Substitutions in a nanobody against a Deinococcus DUF3168 protein

The target is a DUF3168 domain-containing protein from Deinococcus.

Target sequence: MPDPRGSGAAAVSIAQDLHDRLRAALPPQVPVLLPEQFNVPLDAAPLDVQGRPAVGKGERGLGLYLQQHPQGYVQVYDPQPIMTTSGMYDEHWATVDAIAATDAAADALLVLVRRTLGGTPRTGGRTKVTTPPRITREPGSVRISIQFSVRTAHPR

Starting nanobody: QVQLQESGGGLVQPGSSLRLSCAASGFTFDDYDMHWVRQAPGKGPEWVSIILSGGGAKNYATSVKGRFSISRDNPSKTLYLQMNSLRPEDSAVYYCARSKFGFPPALLIDNPDYRGQGTQVTVSS

Modelled complex:
């Protein structure tokens, strides 16, 4: 496979690289979702006659998905470019969500994600955790958003 | 009263760019994930993009990835969609929509409490 930093014709995207690193580090029971799979947990929701999630049956889809995945799951988001550093590197902001039904499960995922992506030696897509995690709580779910920077070689 | 008002649509040629805007009022804009969804005549709704309430985190439908860019400006309560390299299949009414986490984005068009009135984009060949 070519270097994922795009030095070859079939470079792995930043999102795919993050997914692959997380997939390798997390338990196999924890789904790691690519950006295009954003709707996978949500599409399980049954719909009422108005086309809205049915009340009380994992009404947002997420409740059913989290019952099926009690250790939670991880959602990768599309990285966004920030700047070119010294003309040799591009820098991107990237976000990963650790999502689970309970604080304990979400916190366990947070630890694993931070260990996987924090301070990792450069392999063509360098990552550093940049901000404190952001926590969003809804009934039946906890989302911990982790932001980090990713550096890639600037194409010439 | 919750209001979302889309603007910036129009009739353009293939390969053109457009920038859509969505002005929000009547709710705490900063607390909501924001979406663009679209609906072409005779088709079901299609989710286009999300930007999370915290800002920065974004996802795109495969059909627009690399061509469209979503952004938000929380101080001005405004959502944007930069659409580049427009194609005839991008022709649709574009809606901005708000959601809390966990809500299926594909359903946002069918509930007026979550979306605006839409802005028409027509890419003629």
């Amino acid at each position: 496979m070519p270097d994922p930093r795009g030095s070859g014709a079939a470079a792995v995207s930043i999102a795919q690289d993050l997914h692959d690193r997380l997939r390798a580090a997390l338990p196999p029971q924890v789904p790691v979702l690519l950006p295009e799979q954003f709707n996978v947990p949500l599409d399980a929701a049954p719909l009422d006659v108005q086309g809205r999630p049915a009340v009380g049956k994992g009404e947002r889809g997420l409740g059913l998905y989290l019952q099926q995945h009690p250790q939670g799951y991880v959602q990768v988001y599309d990285p966004q470019p920030i700047m070119t550093t010294s003309g040799m590197y591009d820098e991107h902001w990237a976000t990963v969500d650790a999502i689970a039904a309970t604080d304990a499960a979400a916190d366990a995922l947070l630890v694993l994600v931070r260990r996987t992506l924090g301070g990792t030696p450069r392999t063509g897509g360098r990552t550093k955790v940049t901000t404190p995690p952001r926590i969003t709580r809804e009934p039946g779910s906890v989302r911990i958003s982790i932001q980090f920077s990713v550096r890639t070689a600037h194409p010439r | 009263q919750v209001q979302l008002q889309e603007s910036g649509g129009g009739l353009v040629q293939p390969g053109s760019s457009l920038r859509l805007s969505c002005a929000a009022s009547g709710f705490t804009f900063d607390d909501y994930d924001m979406h663009w969804v679209r609906q072409a005549p005779g088709k079901g709704p299609e989710w286009v993009s999300i930007i999370l309430s915290g800002g920065g985190a974004k996802n795109y439908a495969t059909s627009v990835k690399g061509r469209f860019s979503i952004s938000r400006d929380n101080p001005s309560k405004t959502l944007y969609l930069q659409m580049n390299s427009l194609r005839p299949e991008d022709s649709a009414v574009y809606y901005c929509a708000r959601s809390k986490f966990g809500f299926p984005p594909a359903l946002l068009i069918d509930n007026p409490d979550y979306r605006g009135q839409g802005t028409q984009v027509t890419v003629s060949s």

Every structure and outcome here is computed rather than measured, with each effect drawn from a comparison of predicted interfaces.

1. Q: What does Asp110Arg do in the nanobody's CDR3? A: Predicted affinity is about the same, so the starting sequence remains the working design. Asp110 has no consistent partner, and the arginine only grazes target Gly51. Reversing a charge this far out on the rim seems to matter little by itself.

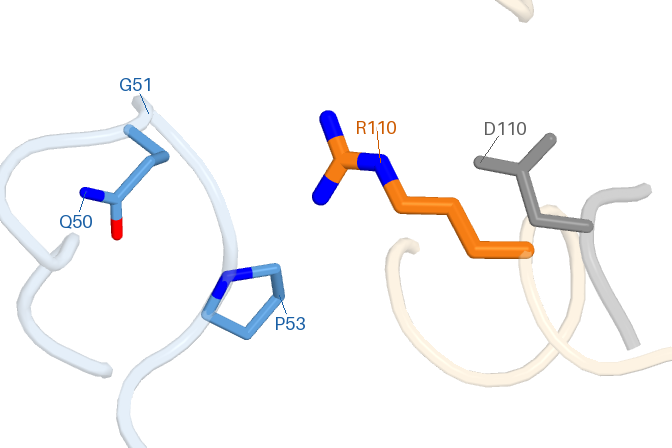
Asp110Arg near target Gln50, Gly51 and Pro53, with the old side chain gray, the new one orange and target residues blue. Throughout, dashed lines are the polar contacts of just the one model drawn; the text counts only contacts that most of the models share.

2. Q: What about Ser53Arg and Lys58Leu in CDR2, with Lys100Trp and Asn111Glu in CDR3? A: The mutant ranks worse and is dropped. Of the original residues, Lys58 does the most, pairing its backbone with target Asp78 and hydrogen bonding to target Gln80. Ser53 and Lys100 just brush the target, and Asn111 has no lasting contact. The mutant cannot be placed reliably, so the cause stays open.

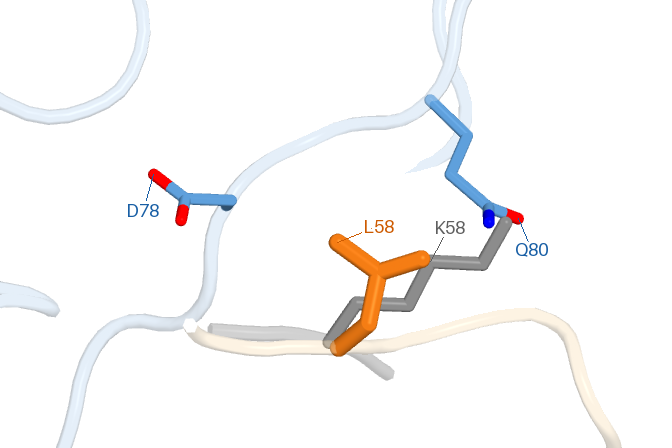
Lys58Leu beside target Asp78 and Gln80.

3. Q: How do two aromatics in CDR2, Ser53Phe and Asn59Tyr, fare? A: Predicted affinity falls sharply, and neither is kept. Asn59 lies against target Pro35 and Tyr77 and hydrogen bonds to the backbone of target Asp78. A tyrosine may be too large to do the same, but the new binding geometry is uncertain and Ser53Phe could share the blame.

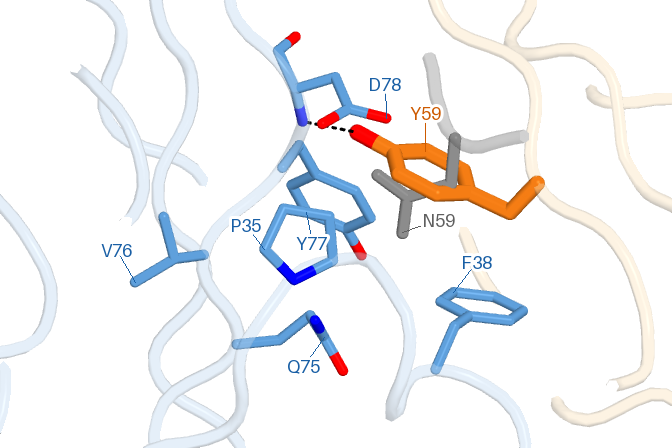
Asn59Tyr among target Pro35, Phe38, Tyr77 and Asp78.

4. Q: What happens with Ile50Leu and Ala57Leu in CDR2, plus Phe103Asp and Leu107Tyr in CDR3? A: This mutant is predicted to bind far more weakly and is set aside. In the working design, Ile50 rests on target Phe38 and Ala57 fits against target Tyr77 and Thr95, while the two CDR3 residues make only glancing contact. Reshaping the CDR2 side chains could spoil that fit, though there is no trustworthy structure to confirm it.

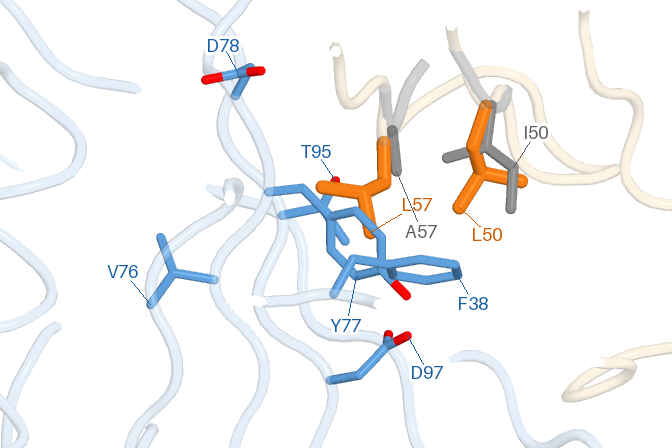
Ala57Leu and Ile50Leu laid onto the working design's pose, near target Phe38, Tyr77 and Thr95.

5. Q: And Asp33Tyr, Leu52Tyr, Asn59Leu and Phe103Glu, spread over all three CDRs? A: The mutant ranks far worse, leaving the working design unchanged. Tyrosine cannot reproduce the salt bridge from Asp33 in CDR1 to target Arg143, and leucine lacks the hydrogen-bonding amide of Asn59. Leu52, which leans on target Tyr77, also becomes bulkier. Any of these could contribute, since the prediction settles on no clear arrangement.

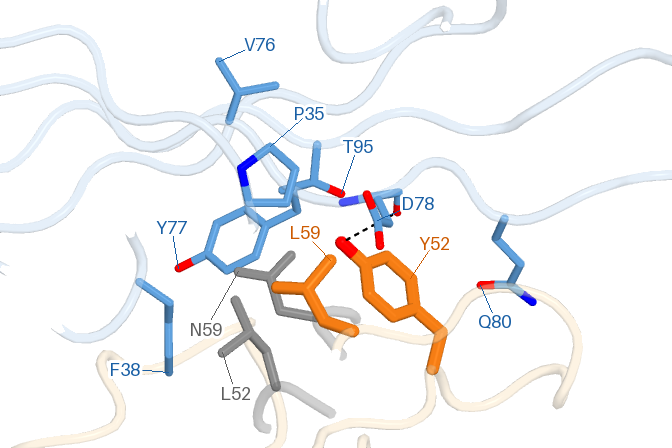
Asn59Leu and Leu52Tyr with target Pro35, Phe38, Tyr77 and Asp78.

6. Q: What comes of combining Asp33Glu, Ala57Asp, Asn59Ile and Pro105His? A: The set is predicted to destabilize the complex greatly and is discarded. Glutamate keeps the charge facing target Arg143 but changes its reach. Ala57Asp puts a charge where a methyl group met target Tyr77, Asn59Ile removes an amide, and Pro105His replaces the CDR3 ring resting on target Leu42. The new contacts are too uncertain to separate these effects.

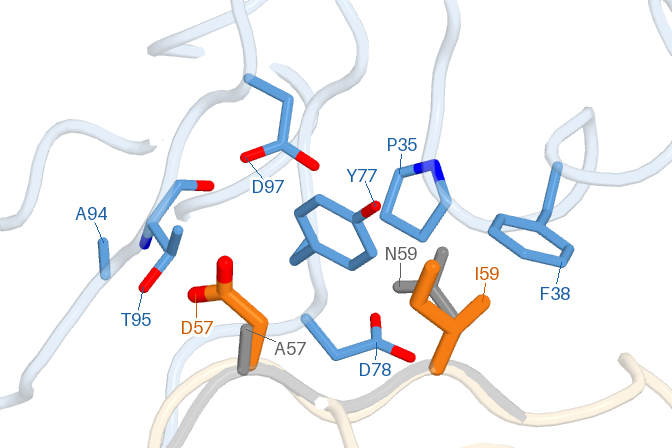
Asn59Ile and Ala57Asp overlaid on the working design's pose, with target Pro35, Tyr77, Asp78 and Thr95.

7. Q: How does Ile50Met do alongside the CDR3 substitutions Phe101Ser, Gly102Asp and Pro104Glu? A: Predicted affinity decreases steeply, so none is carried forward. Phe101 nestles against target Leu62, Ile99 and Arg143, a surface serine is too small to cover. Losing that ring is a plausible cause, as is replacing a flexible glycine, but the mutant has no dependable placement and no substitution is tested alone.

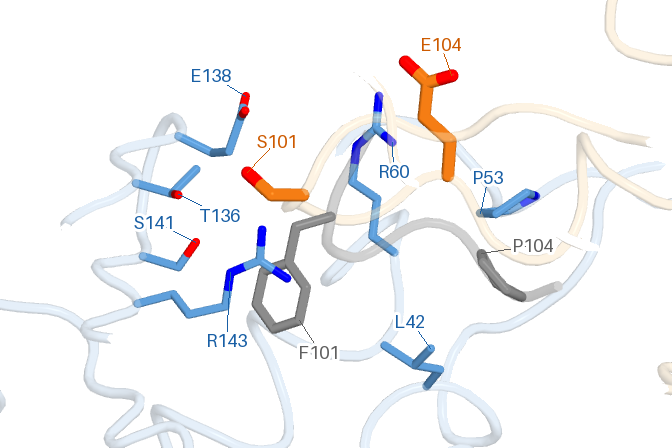
Phe101Ser and Pro104Glu mapped onto the working design's pose, near target Leu42, Arg60, Glu138 and Arg143.

8. Q: What does Ser53Leu do by itself? A: It is predicted to bind more weakly, and serine stays. Ser53 only skims target Arg143, yet with leucine there the nanobody no longer docks convincingly. That faint contact does not explain the loss. Perhaps this part of CDR2 needs a small residue, which would also fit the earlier mutants carrying arginine or phenylalanine here.

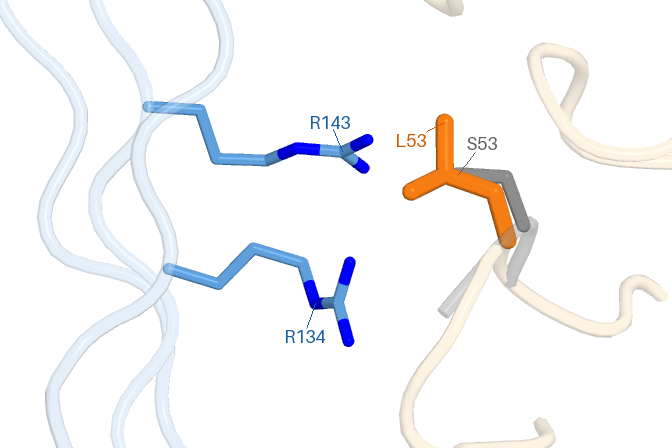
Ser53Leu near target Arg134 and Arg143.

9. Q: What if CDR2 takes Gly54Phe, Gly56Asn and Ala57Pro, and CDR3 takes Ile109Leu? A: The mutant ranks about level and is not adopted. The glycines' backbone hydrogen bonds to target Arg134 and Gln80 disappear. In exchange, Phe54 lies against target Arg134 and Ser145, while Asn56 lightly touches target Gln80 and Trp93. Pro57 keeps alanine's contacts with target Tyr77 and Thr95, and position 109 stays uninvolved. New packing may offset the lost bonds.

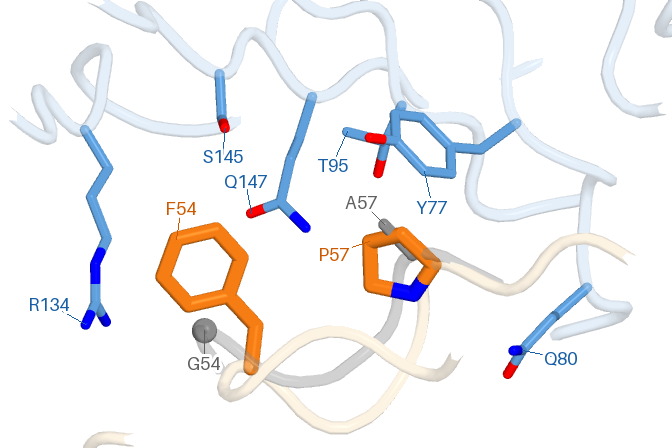
Ala57Pro and Gly54Phe with target Tyr77, Thr95, Arg134 and Ser145.

10. Q: How does Leu107Tyr in CDR3 fare alone? A: Predicted affinity is essentially unchanged, and so the working design keeps its leucine. Leu107 just reaches target Pro53, whereas tyrosine sits against it. Aromatic rings often pair well with proline, but this contact alone appears to add little.

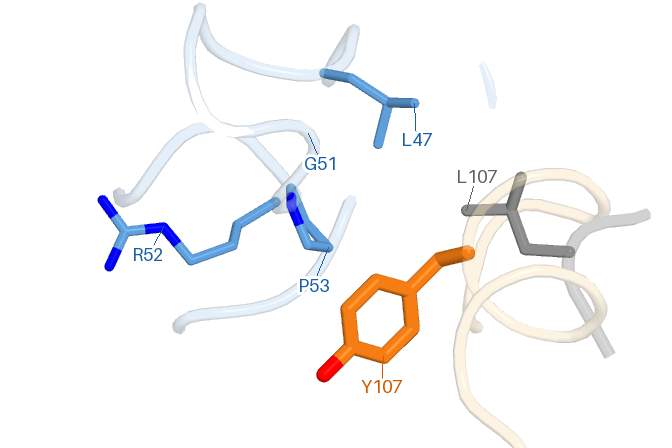
Leu107Tyr beside target Leu47, Gly51, Arg52 and Pro53.

11. Q: What happens when Gly55Leu and Pro104Ile are combined with Leu107Tyr and Asp110Arg? A: The mutant is predicted to bind far more tightly and becomes the working design. In CDR2, Leu55 meets target Ser145, where glycine only brushed target Gln147. In CDR3, Pro104 grazed target Leu42 and Arg60, but Ile104 tucks against target Ala45, Leu47, Pro53 and Gly61 and forms a backbone-to-backbone hydrogen bond with target Glu59. The backbones of nanobody Phe101 and Gly102 gain bonds to target Arg60 and Gly61, respectively. Tyr107 now spans target Arg52, Pro53 and Glu59, while Arg110 stays peripheral. Replacing proline frees a backbone NH and may let the two loops pair up. Since Leu107Tyr and Asp110Arg were each neutral alone, the gain probably needs at least one of the other two, though neither is isolated.

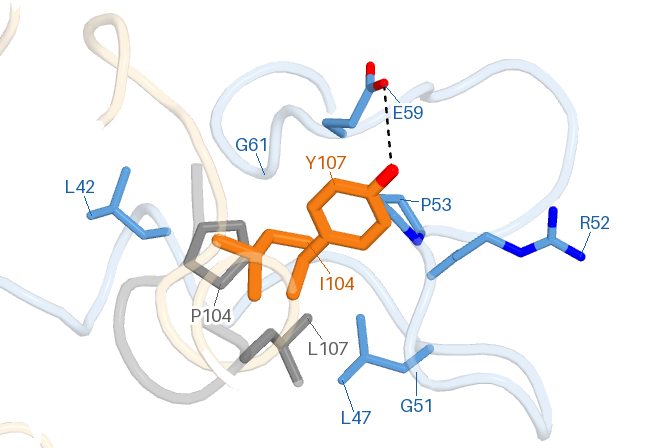
Pro104Ile and Leu107Tyr among target Leu47, Arg52, Pro53, Glu59 and Gly61.

12. Q: What is the effect of Asp33Ile, Gly54Met, Phe103Tyr and Tyr107Ser? A: Predicted affinity falls a long way, and the working design stands. Isoleucine cannot form the salt bridge to target Arg143, and serine gives up the ring covering target Arg52, Pro53 and Glu59. Those look more disruptive than adding a hydroxyl to Phe103, which rests on target Arg60, or enlarging Gly54. Without a credible model of the complex, that remains an inference.

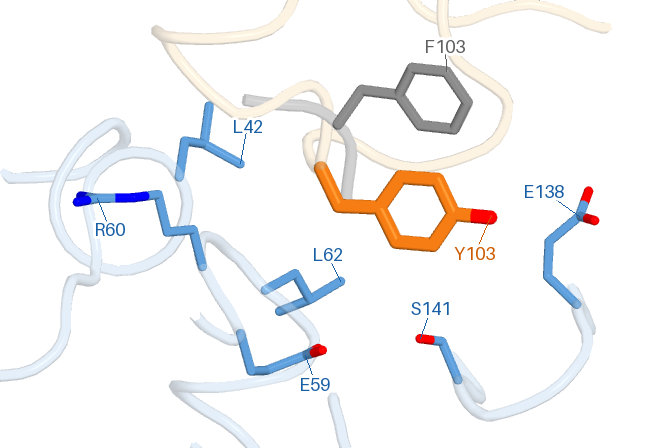
Phe103Tyr near target Leu42, Glu59, Arg60 and Leu62.

13. Q: How do Leu52Thr and Lys58Val in CDR2 fare? A: Predicted affinity rises, and both join the working design. Thr52 keeps leucine's contact with target Tyr77 but loses the one with target Arg143. Val58, like lysine, pairs its backbone with target Asp78 and lies against target Gln80. Nearby, nanobody Leu55 gains contact with target Arg134 and Ile146. Both new residues are beta-branched and favor extended backbones, so they may help seat CDR2 against the target's strands, though their separate shares are unknown.

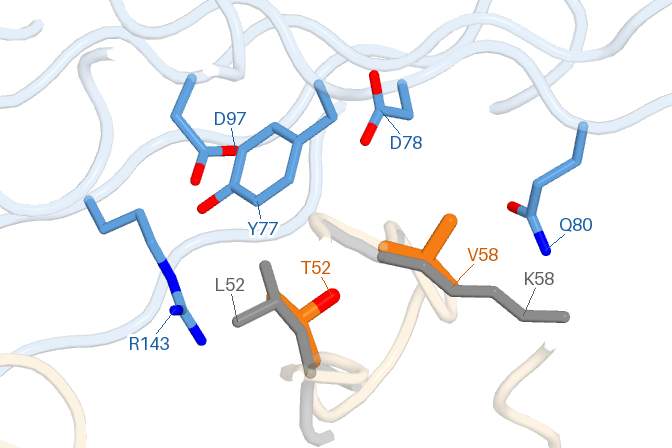
Lys58Val and Leu52Thr with target Tyr77, Asp78, Gln80 and Arg143.

14. Q: What does Ala106Arg do in CDR3? A: It is predicted to stabilize the complex and is carried forward. Alanine has no regular partner here, whereas arginine forms a salt bridge with Asp43 on a target helix. As the only substitution, it earns the credit, most likely because its long, positive side chain reaches an acid that alanine cannot.

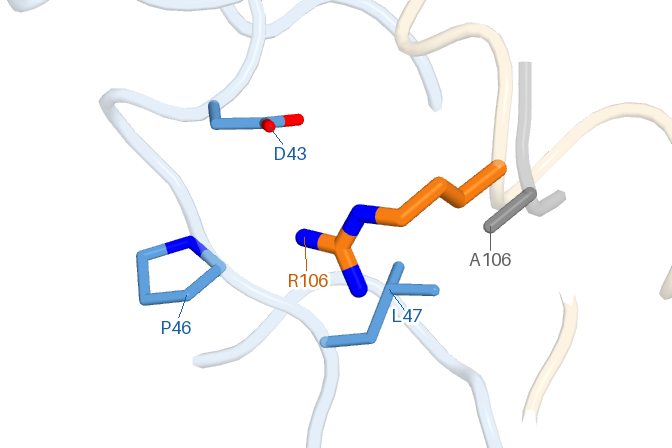
Ala106Arg beside target Asp43, Pro46 and Leu47.

15. Q: What about Ser53Asp, Val58Trp and Asn59Phe in CDR2, with Phe101Gln in CDR3? A: The mutant ranks far worse and is dropped. By now Phe101 lies against target Leu62 and the strand segments Thr136 to Glu138 and Ser141 to Arg143. Glutamine is probably a poor stand-in for that broad ring, and phenylalanine cannot supply the side-chain hydrogen bond of Asn59. How the mutant would sit is unresolved, so no one substitution can be blamed.

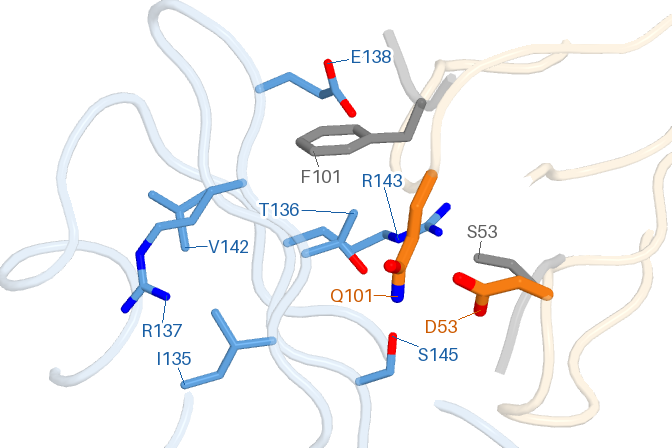
Phe101Gln and Ser53Asp laid onto the working design's pose, near target Thr136, Glu138, Val142 and Arg143.

16. Q: What does Asn59Arg do as a single substitution? A: Predicted affinity decreases greatly, so asparagine is retained. Arginine still touches target Pro35 and Phe38, but it leaves target Tyr77 and hydrogen bonds to the backbone of Pro35 instead of Asp78. Elsewhere, nanobody Trp47, Gly102 and Phe103 lose their respective interactions with target Phe38, Gly61 and Glu59. New contacts, including a bond from nanobody Ser53 to target Arg143, evidently do not compensate. The longer side chain may shift the whole interface.

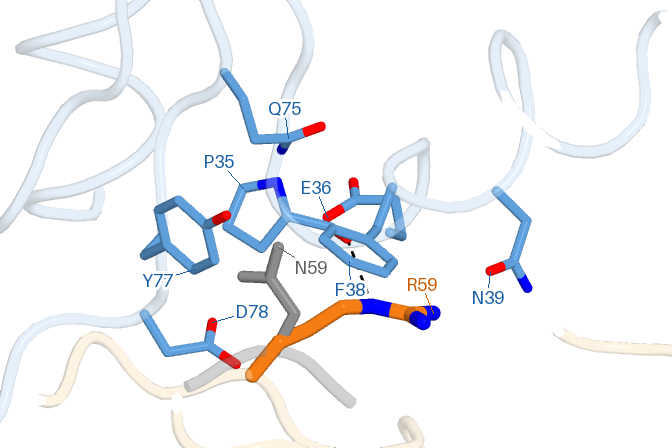
Asn59Arg among target Pro35, Phe38, Tyr77 and Asp78.

17. Q: How does Ala57Trp in CDR2 fare? A: It is predicted to bind much more weakly, and alanine stays. Its methyl group fits against target Tyr77 and Thr95, while the tryptophan mutant finds no convincing binding position. Space is probably tight here, consistent with compact proline being tolerated and with leucine and aspartate appearing only in mutants that rank far worse.

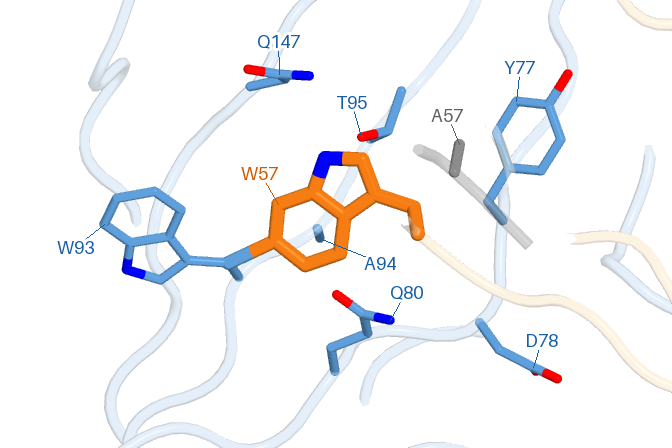
Ala57Trp near target Tyr77, Gln80, Trp93 and Thr95.

The best design overall is mutant 14, which ranks far better than the start. It carries Leu52Thr, Gly55Leu, Lys58Val, Pro104Ile, Ala106Arg, Leu107Tyr and Asp110Arg.

Final nanobody: QVQLQESGGGLVQPGSSLRLSCAASGFTFDDYDMHWVRQAPGKGPEWVSIITSGLGAVNYATSVKGRFSISRDNPSKTLYLQMNSLRPEDSAVYYCARSKFGFIPRYLIRNPDYRGQGTQVTVSS

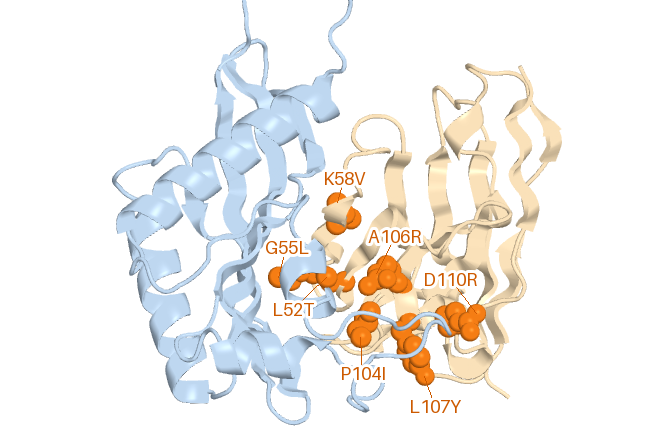
The final complex, with the target pale blue, the nanobody pale orange and the side chains that differ from the start as orange spheres.

What does this target want from a binder? Around target Phe38, Tyr77 and Asp78, the predictions favor a compact, closely fitted CDR2. The clearest cases are Ser53, a small residue at 57, and Asn59 with its bond to the target backbone. Thr52 and Val58 are favored as a pair, and Leu55 adds hydrophobic contact with the target's strands. Nanobody Trp47 and Ile50 cover target Phe38.

In CDR3, the predictions favor a loop that pairs its backbone with target Glu59 to Gly61, carrying an aromatic Phe101, a hydrophobic Ile104 and Tyr107 against target Pro53, although the support for these comes from combined substitutions. Complementary charges complete the modelled interface: Asp33 meets target Arg143, framework Lys65 meets target Glu36 and Asp78, and Arg106 meets target Asp43. Only the last is tested alone.

The predictions argue most directly against bulky side chains at nanobody positions 53 and 57 and against replacing Asn59. They also favor leaving Asp33 and Phe101 in place, since every mutant that changes either ranks far worse.